Interviewer: The binder covers a largely hydrophobic surface of strands and helices on carbon monoxide dehydrogenase from Hyphomicrobiales.

The target sequence is MNVDLDGEFDTAASADETFAFITTPEKFAPVLPYFKGLDVKDQRHFTVTLEVGVPQIRGRADVDAELVESEAPSRAVYVIKGRHALGMMDSRMTFTVAPKEAGARVVWVTQSVVSGTLASLAQGILLPLAKRQIKSLVQAVRMELGGEAEPAAPSLVSRGTSSLRGLFGKSTGSAR

The starting minibinder, 63 residues long, is QEYLTARDFERFARLNRALARRRAARAGSREAAIRVYFFSLFDEMLYFIYFLLSERERERERQ

Structure prediction before any mutation:
Amino acid sequence: MNVDLDGEFDTAASADETFAFITTPEKFAPVLPYFKGLDVKDQRHFTVTLEVGVPQIRGRADVDAELVESEAPSRAVYVIKGRHALGMMDSRMTFTVAPKEAGARVVWVTQSVVSGTLASLAQGILLPLAKRQIKSLVQAVRMELGGEAEPAAPSLVSRGTSSLRGLFGKSTGSAR
Amino acid sequence: QEYLTARDFERFARLNRALARRRAARAGSREAAIRVYFFSLFDEMLYFIYFLLSERERERERQ
Repeated sequence: MNVDLDGEFDTAASADETFAFITTPEKFAPVLPYFKGLDVKDQRHFTVTLEVGVPQIRGRADVDAELVESEAPSRAVYVIKGRHALGMMDSRMTFTVAPKEAGARVVWVTQSVVSGTLASLAQGILLPLAKRQIKSLVQAVRMELGGEAEPAAPSLVSRGTSSLRGLFGKSTGSAR
Repeated sequence: QEYLTARDFERFARLNRALARRRAARAGSREAAIRVYFFSLFDEMLYFIYFLLSERERERERQ
């Protein structure tokens, strides 16, 4: 299964500071979900241990990473191989850093292949996992944004539906 | 309806990115702000994986 995703963000940190963070596994690895440990083998090679605590996919994952391109401060490319009892994930992550007048912009691109039993997880496992994650996100938004989980979204006002559709989508949807 | 939709992912991504911008703006250091964006990136990627697996399961049931 192919998993291709991209995004961007701006930071007040300089391009040099931002690139140093992106290329220093001791700094970024602790932010990984389920992080348990980091083993830096050399300047371009490291291994991350993850301990997944979710019952349906519980277990250790080993992540081998190589920094295959490093053009400071503008470009970093990682080749990553994750292994778990239920499957594997091969990924290429590209970070492009451009200086701005006050800080930097980061563009990130992931190109991944998920294989094994992980790629075949049944909907009875996927839906609870997704619901847990969105619930945690909504709670965090309430704490930080003071109850504006979404811009005055009519989905919260549409009343009478318990679906995700009722939380946001159709009540803000206008005909186009 | 027991499948994740593109709308479910779009809502997650929008909320997650909005939260990241708020937290990064309030971070105590420039490095802490970058950490916030890394959390956001990985959370979005994980939810996207759930969405793609749900889409793949839905397609199988149609065959």

How do they meet?

Designer: The binder's second helix lays aromatic and aliphatic side chains across that surface, while its first mainly follows the target helix carrying Leu137 and Glu144. All structures and outcomes here are computed, and none is measured.

Interviewer: Say we engineer Asp8Leu/Tyr50Trp into the binder. Gain, loss, or no real change?

Designer: A large predicted loss. In the parent, our running best, Asp8 has no steady contact and Tyr50 rests against target Leu129 and Ala130. The variant cannot be placed reliably. Tryptophan may be too bulky, but neither substitution is isolated.

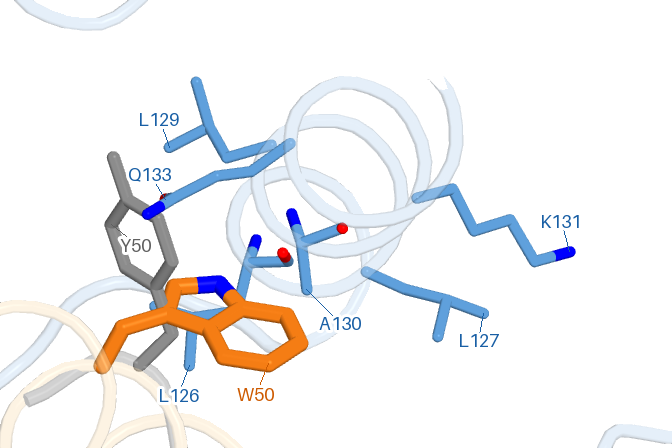
Tyr50Trp overlaid on the parent's pose near target Leu129 and Ala130, with the old side chain gray, the new orange and target residues blue. Throughout, dashed lines are the polar contacts of just the one model drawn; the discussion ignores those that don't recur across predictions.

Interviewer: Does it bind better with Phe39Arg?

Designer: Yes, it is predicted to, and this becomes the parent. On the second helix, Phe39 only grazes target Val31. Arginine lies against Val31 and Pro33 and hydrogen-bonds to Val31's backbone, probably supplying an anchor that phenylalanine cannot.

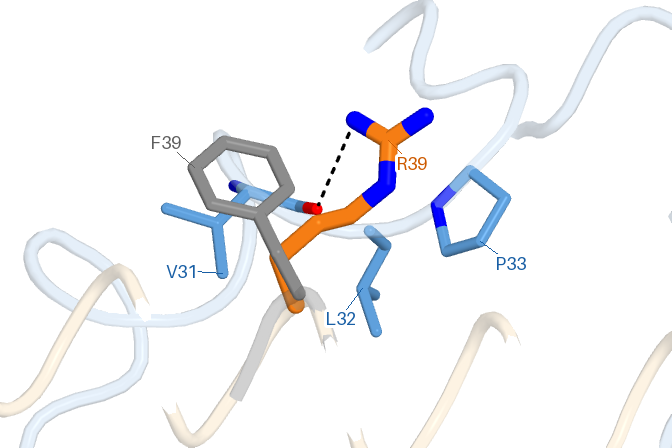
Phe39Arg beside target Val31, Leu32 and Pro33.

Interviewer: Verdict on Tyr47Phe?

Designer: Neutral in the model, so the parent stays. Either ring meets target Ala130 and Gln133, suggesting the hydroxyl adds little.

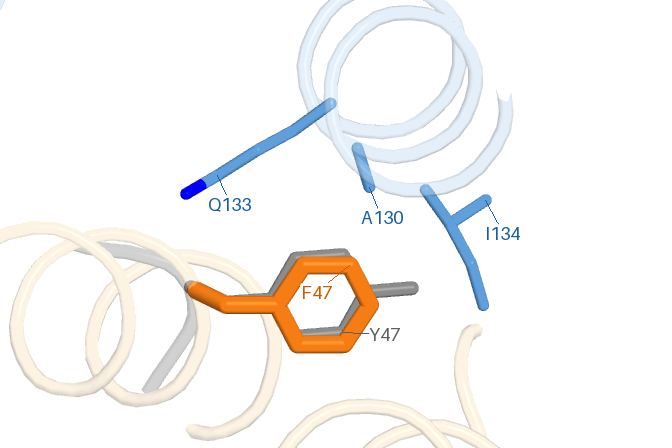
Tyr47Phe beside target Ala130, Gln133 and Ile134.

Interviewer: Tell me if Phe12Ala compromises binding.

Designer: No, predicted binding is intact. The first helix's Phe12 covers target Gln133, Ile134 and Leu137, while alanine just brushes the last two. Binder Tyr47 now reaches Leu137 and binder Tyr50 hydrogen-bonds to Gln133, which may compensate.

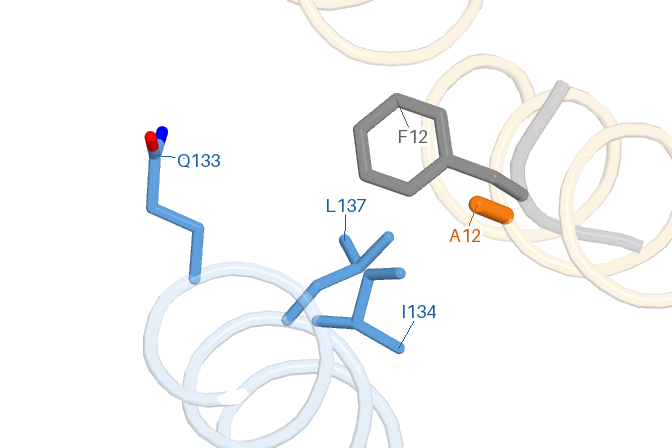
Phe12Ala beside target Gln133, Ile134 and Leu137.

Interviewer: Is Ile34Leu a neutral change?

Designer: No, it is predicted to help, and we keep it. Leucine retains isoleucine's contacts with target Thr18 and Phe21 and adds Thr11 and Ala13. Branching farther from the backbone apparently fills this hollow better.

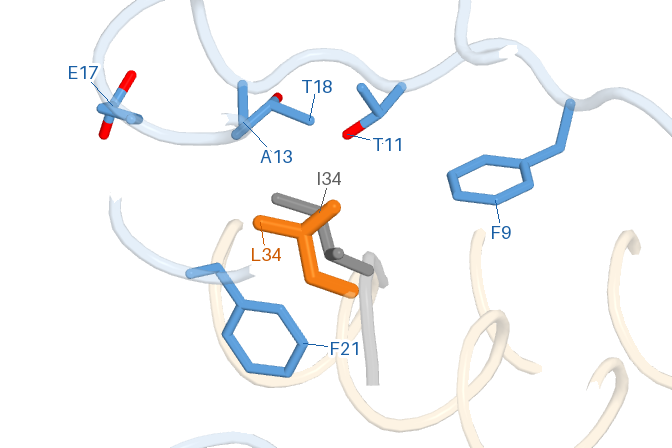
Ile34Leu among target Thr11, Ala13, Thr18 and Phe21.

Interviewer: Suppose we introduce Met45Gln. Gain, loss, or neither?

Designer: No real change is expected. Methionine touches Met93 and Thr110 on the target's strands. Glutamine, polar but similar in length, keeps Thr110 and trades Met93 for Leu5.

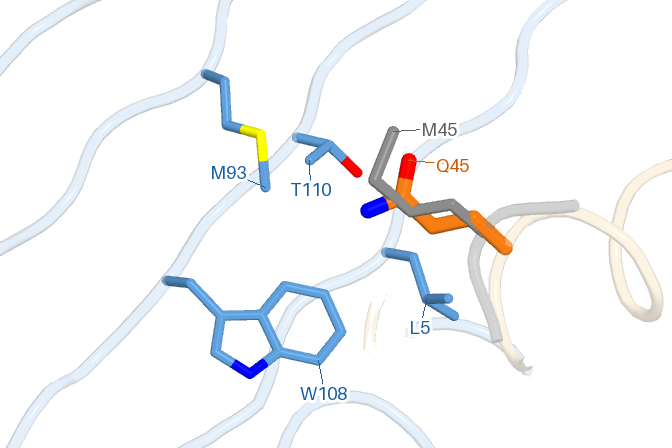
Met45Gln near target Leu5, Met93 and Thr110.

Interviewer: Is binding better with Leu34Ile/Arg39Ser?

Designer: No, it is predicted to be worse. Isoleucine gives up target Thr11 and Ala13. Serine still touches target Val31 but loses the hydrogen bond and Pro33. Both earlier gains are removed together, so their shares are unclear.

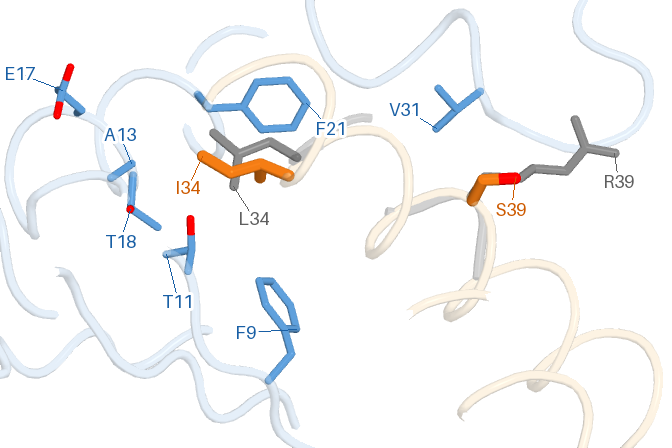
Leu34Ile/Arg39Ser with target Thr11, Ala13, Phe21 and Val31.

Interviewer: Your verdict on Arg23Phe/Tyr37Leu?

Designer: Neutral, by prediction. Phe23 touches target Glu144 without arginine's salt bridge, though binder Arg22 and Arg26 now pair with that charge, perhaps compensating. Leu37 keeps tyrosine's contact with target Phe9 but loses its hydrogen bond to the target's Asp10 backbone.

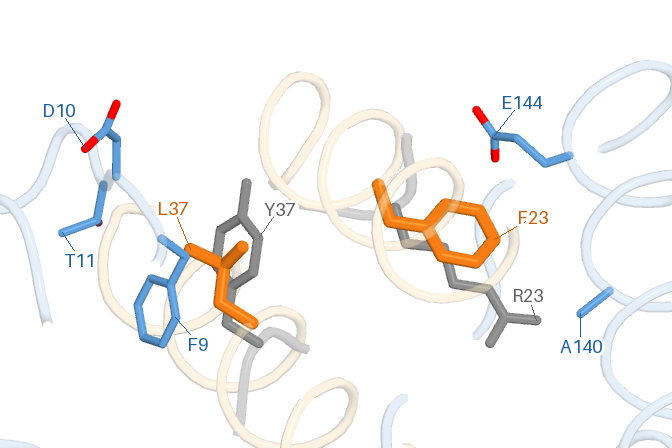
Arg23Phe/Tyr37Leu with target Phe9, Asp10 and Glu144.

Interviewer: Does Glu2Tyr compromise binding?

Designer: No, modelled binding holds. Either residue in this binder loop leans on target Leu127. Glutamate's salt bridge to target Lys131 disappears, so it seems dispensable.

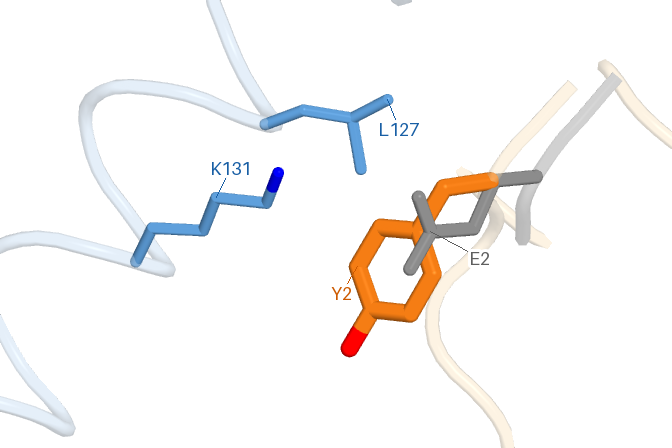
Glu2Tyr beside target Leu127 and Lys131.

Interviewer: Is Arg11Tyr neutral for binding?

Designer: Yes, as computed. Arginine on the first helix pairs with target Glu150. Tyrosine instead touches target Ile134, Phe168 and the stretch from Pro151 to Pro154. The broader contact may merely offset the lost charge pairing.

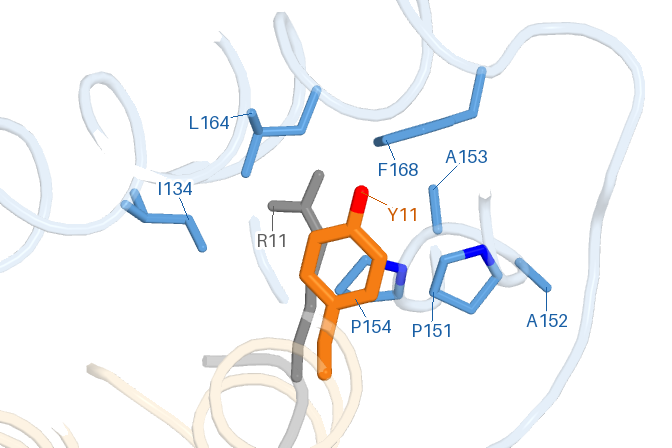
Arg11Tyr near target Ile134, Pro151, Pro154 and Phe168.

Interviewer: Say we make Phe38Tyr. Gain, loss, or little change?

Designer: A large predicted loss. Phe38 nestles among target Phe9, Phe21, Ile22, Phe28 and Phe95. The variant has no trustworthy placement, so the reason is an inference: this oily pocket probably offers a hydroxyl neither room nor a hydrogen-bond partner.

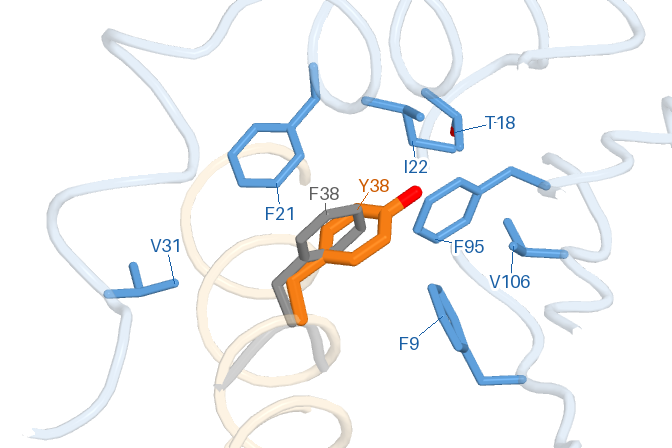
Phe38Tyr overlaid on the parent's pose among target Phe9, Phe21, Ile22 and Phe95.

Interviewer: Does Phe12Thr improve binding?

Designer: No, the prediction is about the same. Threonine loses the ring's contact with target Gln133 and only skims Ile134 and Leu137. As with alanine, binder Tyr47 and Tyr50 gain contacts that may cover the gap.

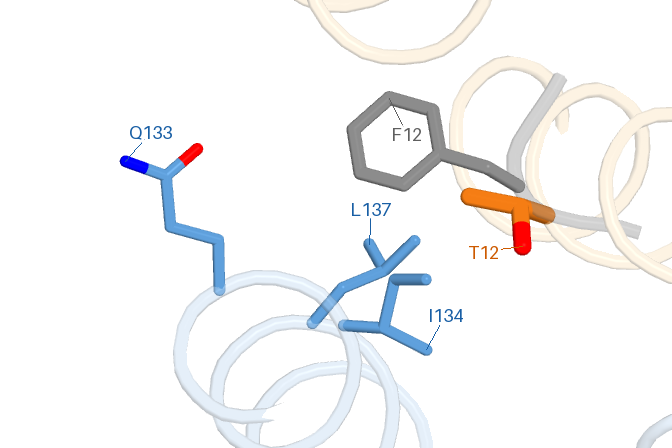
Phe12Thr beside target Gln133, Ile134 and Leu137.

Interviewer: What is the verdict on Leu34Ala?

Designer: Strongly detrimental in the model. Of target Thr11, Ala13, Thr18 and Phe21, alanine reaches only Phe21. Leucine leads both isoleucine and alanine, which suggests this hollow needs bulk as well as a matching shape.

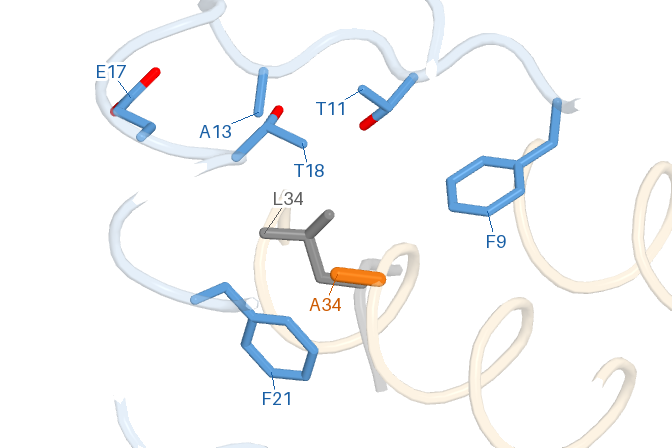
Leu34Ala among target Thr11, Ala13, Thr18 and Phe21.

Interviewer: Tell me whether Arg22Asn weakens binding.

Designer: It is not expected to. Asparagine keeps the contact with target Leu145, and arginine's hydrogen bond to the target's Glu144 backbone goes at little apparent cost.

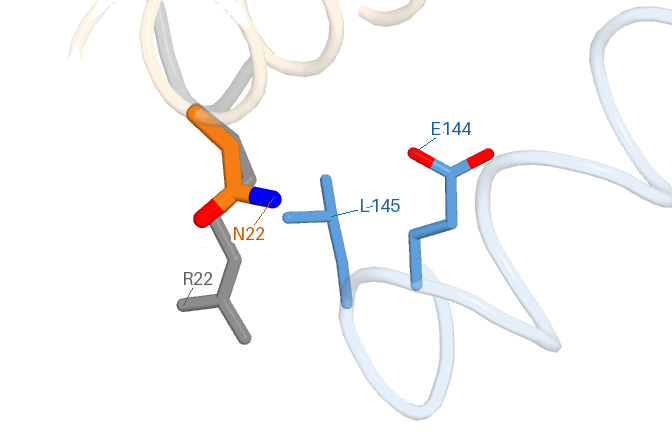
Arg22Asn beside target Glu144 and Leu145.

Interviewer: Is Leu41Met/Glu57Ser neutral?

Designer: No, it is a predicted improvement and becomes the parent. Leu41 touches target Trp108, while the longer, flexible methionine also reaches Met93 and Phe95 on the strands. Ser57 largely gives up glutamate's contact with target Gln123. Fuller hydrophobic packing is a plausible cause, but this trial cannot separate the substitutions.

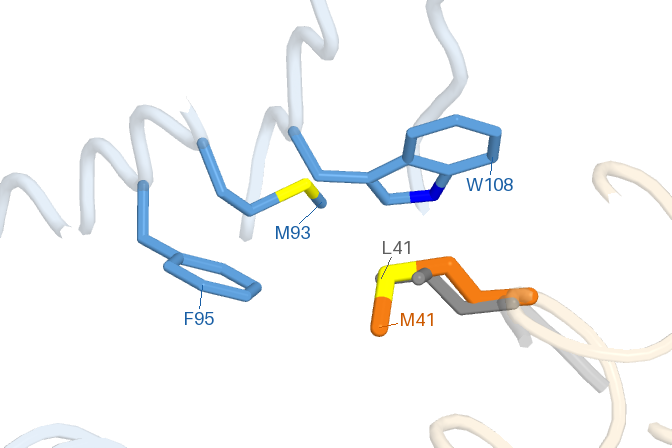
Leu41Met against target Met93, Phe95 and Trp108.

Interviewer: With Glu44Asp, is there a gain, a loss, or no real change?

Designer: No real change is predicted. Glutamate hardly reaches target Leu5, Asp6 and Trp108, and the shorter aspartate grazes only Leu5, so there seems little to lose.

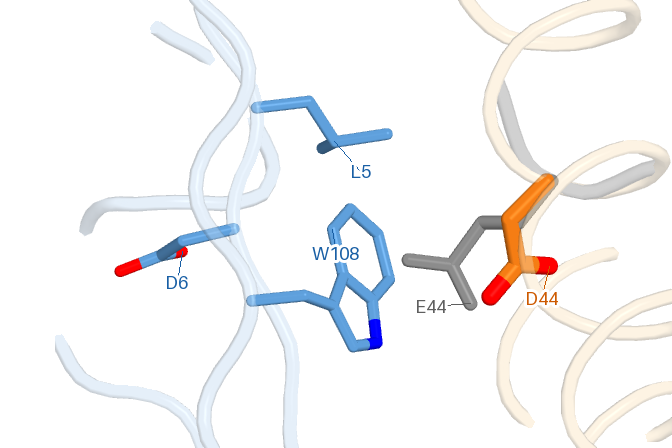
Glu44Asp near target Leu5, Asp6 and Trp108.

Interviewer: Does the binder do better with Arg7Trp?

Designer: No, computed binding is much the same. Arginine has no lasting partner, and tryptophan finds only Ala175 near the target's end, probably too peripheral to matter.

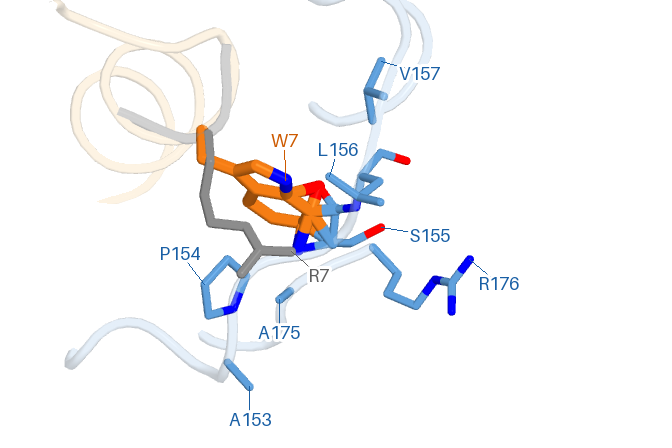
Arg7Trp near target Pro154, Ala175 and Arg176.

Interviewer: And the verdict on Phe9Leu?

Designer: Detrimental, according to the prediction. Binder Phe9, on the first helix, sits against target Leu5, whereas leucine makes no steady contact. Binder Phe38 and Tyr47 also lose target Phe9 and Ile134 respectively, so the ring may help seat both helices.

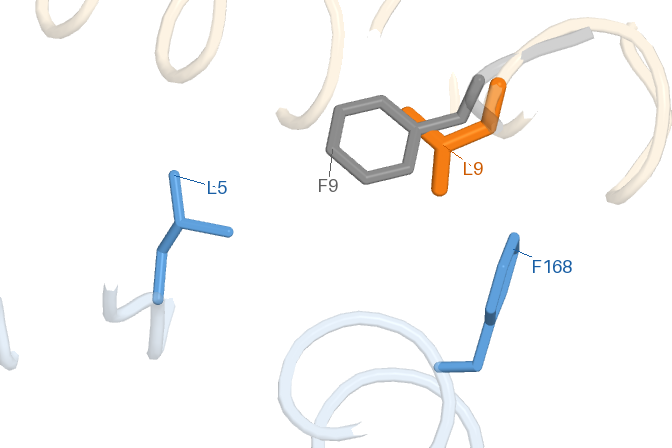
Phe9Leu near target Leu5 and Phe168.

Interviewer: Which design is best overall?

Designer: The one carrying Ile34Leu/Phe39Arg/Leu41Met/Glu57Ser. Its predicted binding is far better than the starting design's, and its interface is modelled with confidence.

Its sequence is QEYLTARDFERFARLNRALARRRAARAGSREAALRVYFRSMFDEMLYFIYFLLSERSRERERQ

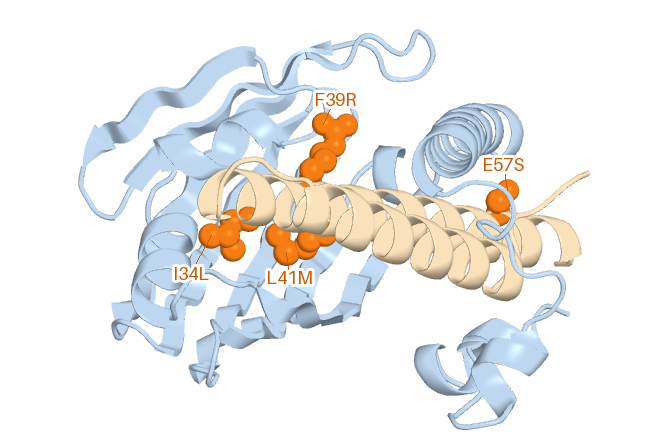
The final complex, with the target pale blue, the binder pale orange and the Ile34Leu/Phe39Arg/Leu41Met/Glu57Ser side chains as orange spheres.

Interviewer: What does this target want from a binder?

Designer: The predictions favor a closely fitted hydrophobic face on the second helix, with leucine at 34 against target Thr18 and Phe21, and phenylalanine at 38 in the aromatic pocket. They favor arginine at 39, bonding to the target's Val31 backbone, and phenylalanine at 9 on the first helix. Methionine at 41 looks useful over the strands, though its evidence is shared with Ser57.

They argue against shrinking binder position 34 or 9, adding a hydroxyl at 38, or combining Asp8Leu with Tyr50Trp. Positions 12, 45 and 47 tolerate the substitutions tried, while exchanging peripheral charged residues for aromatic ones brings no predicted gain.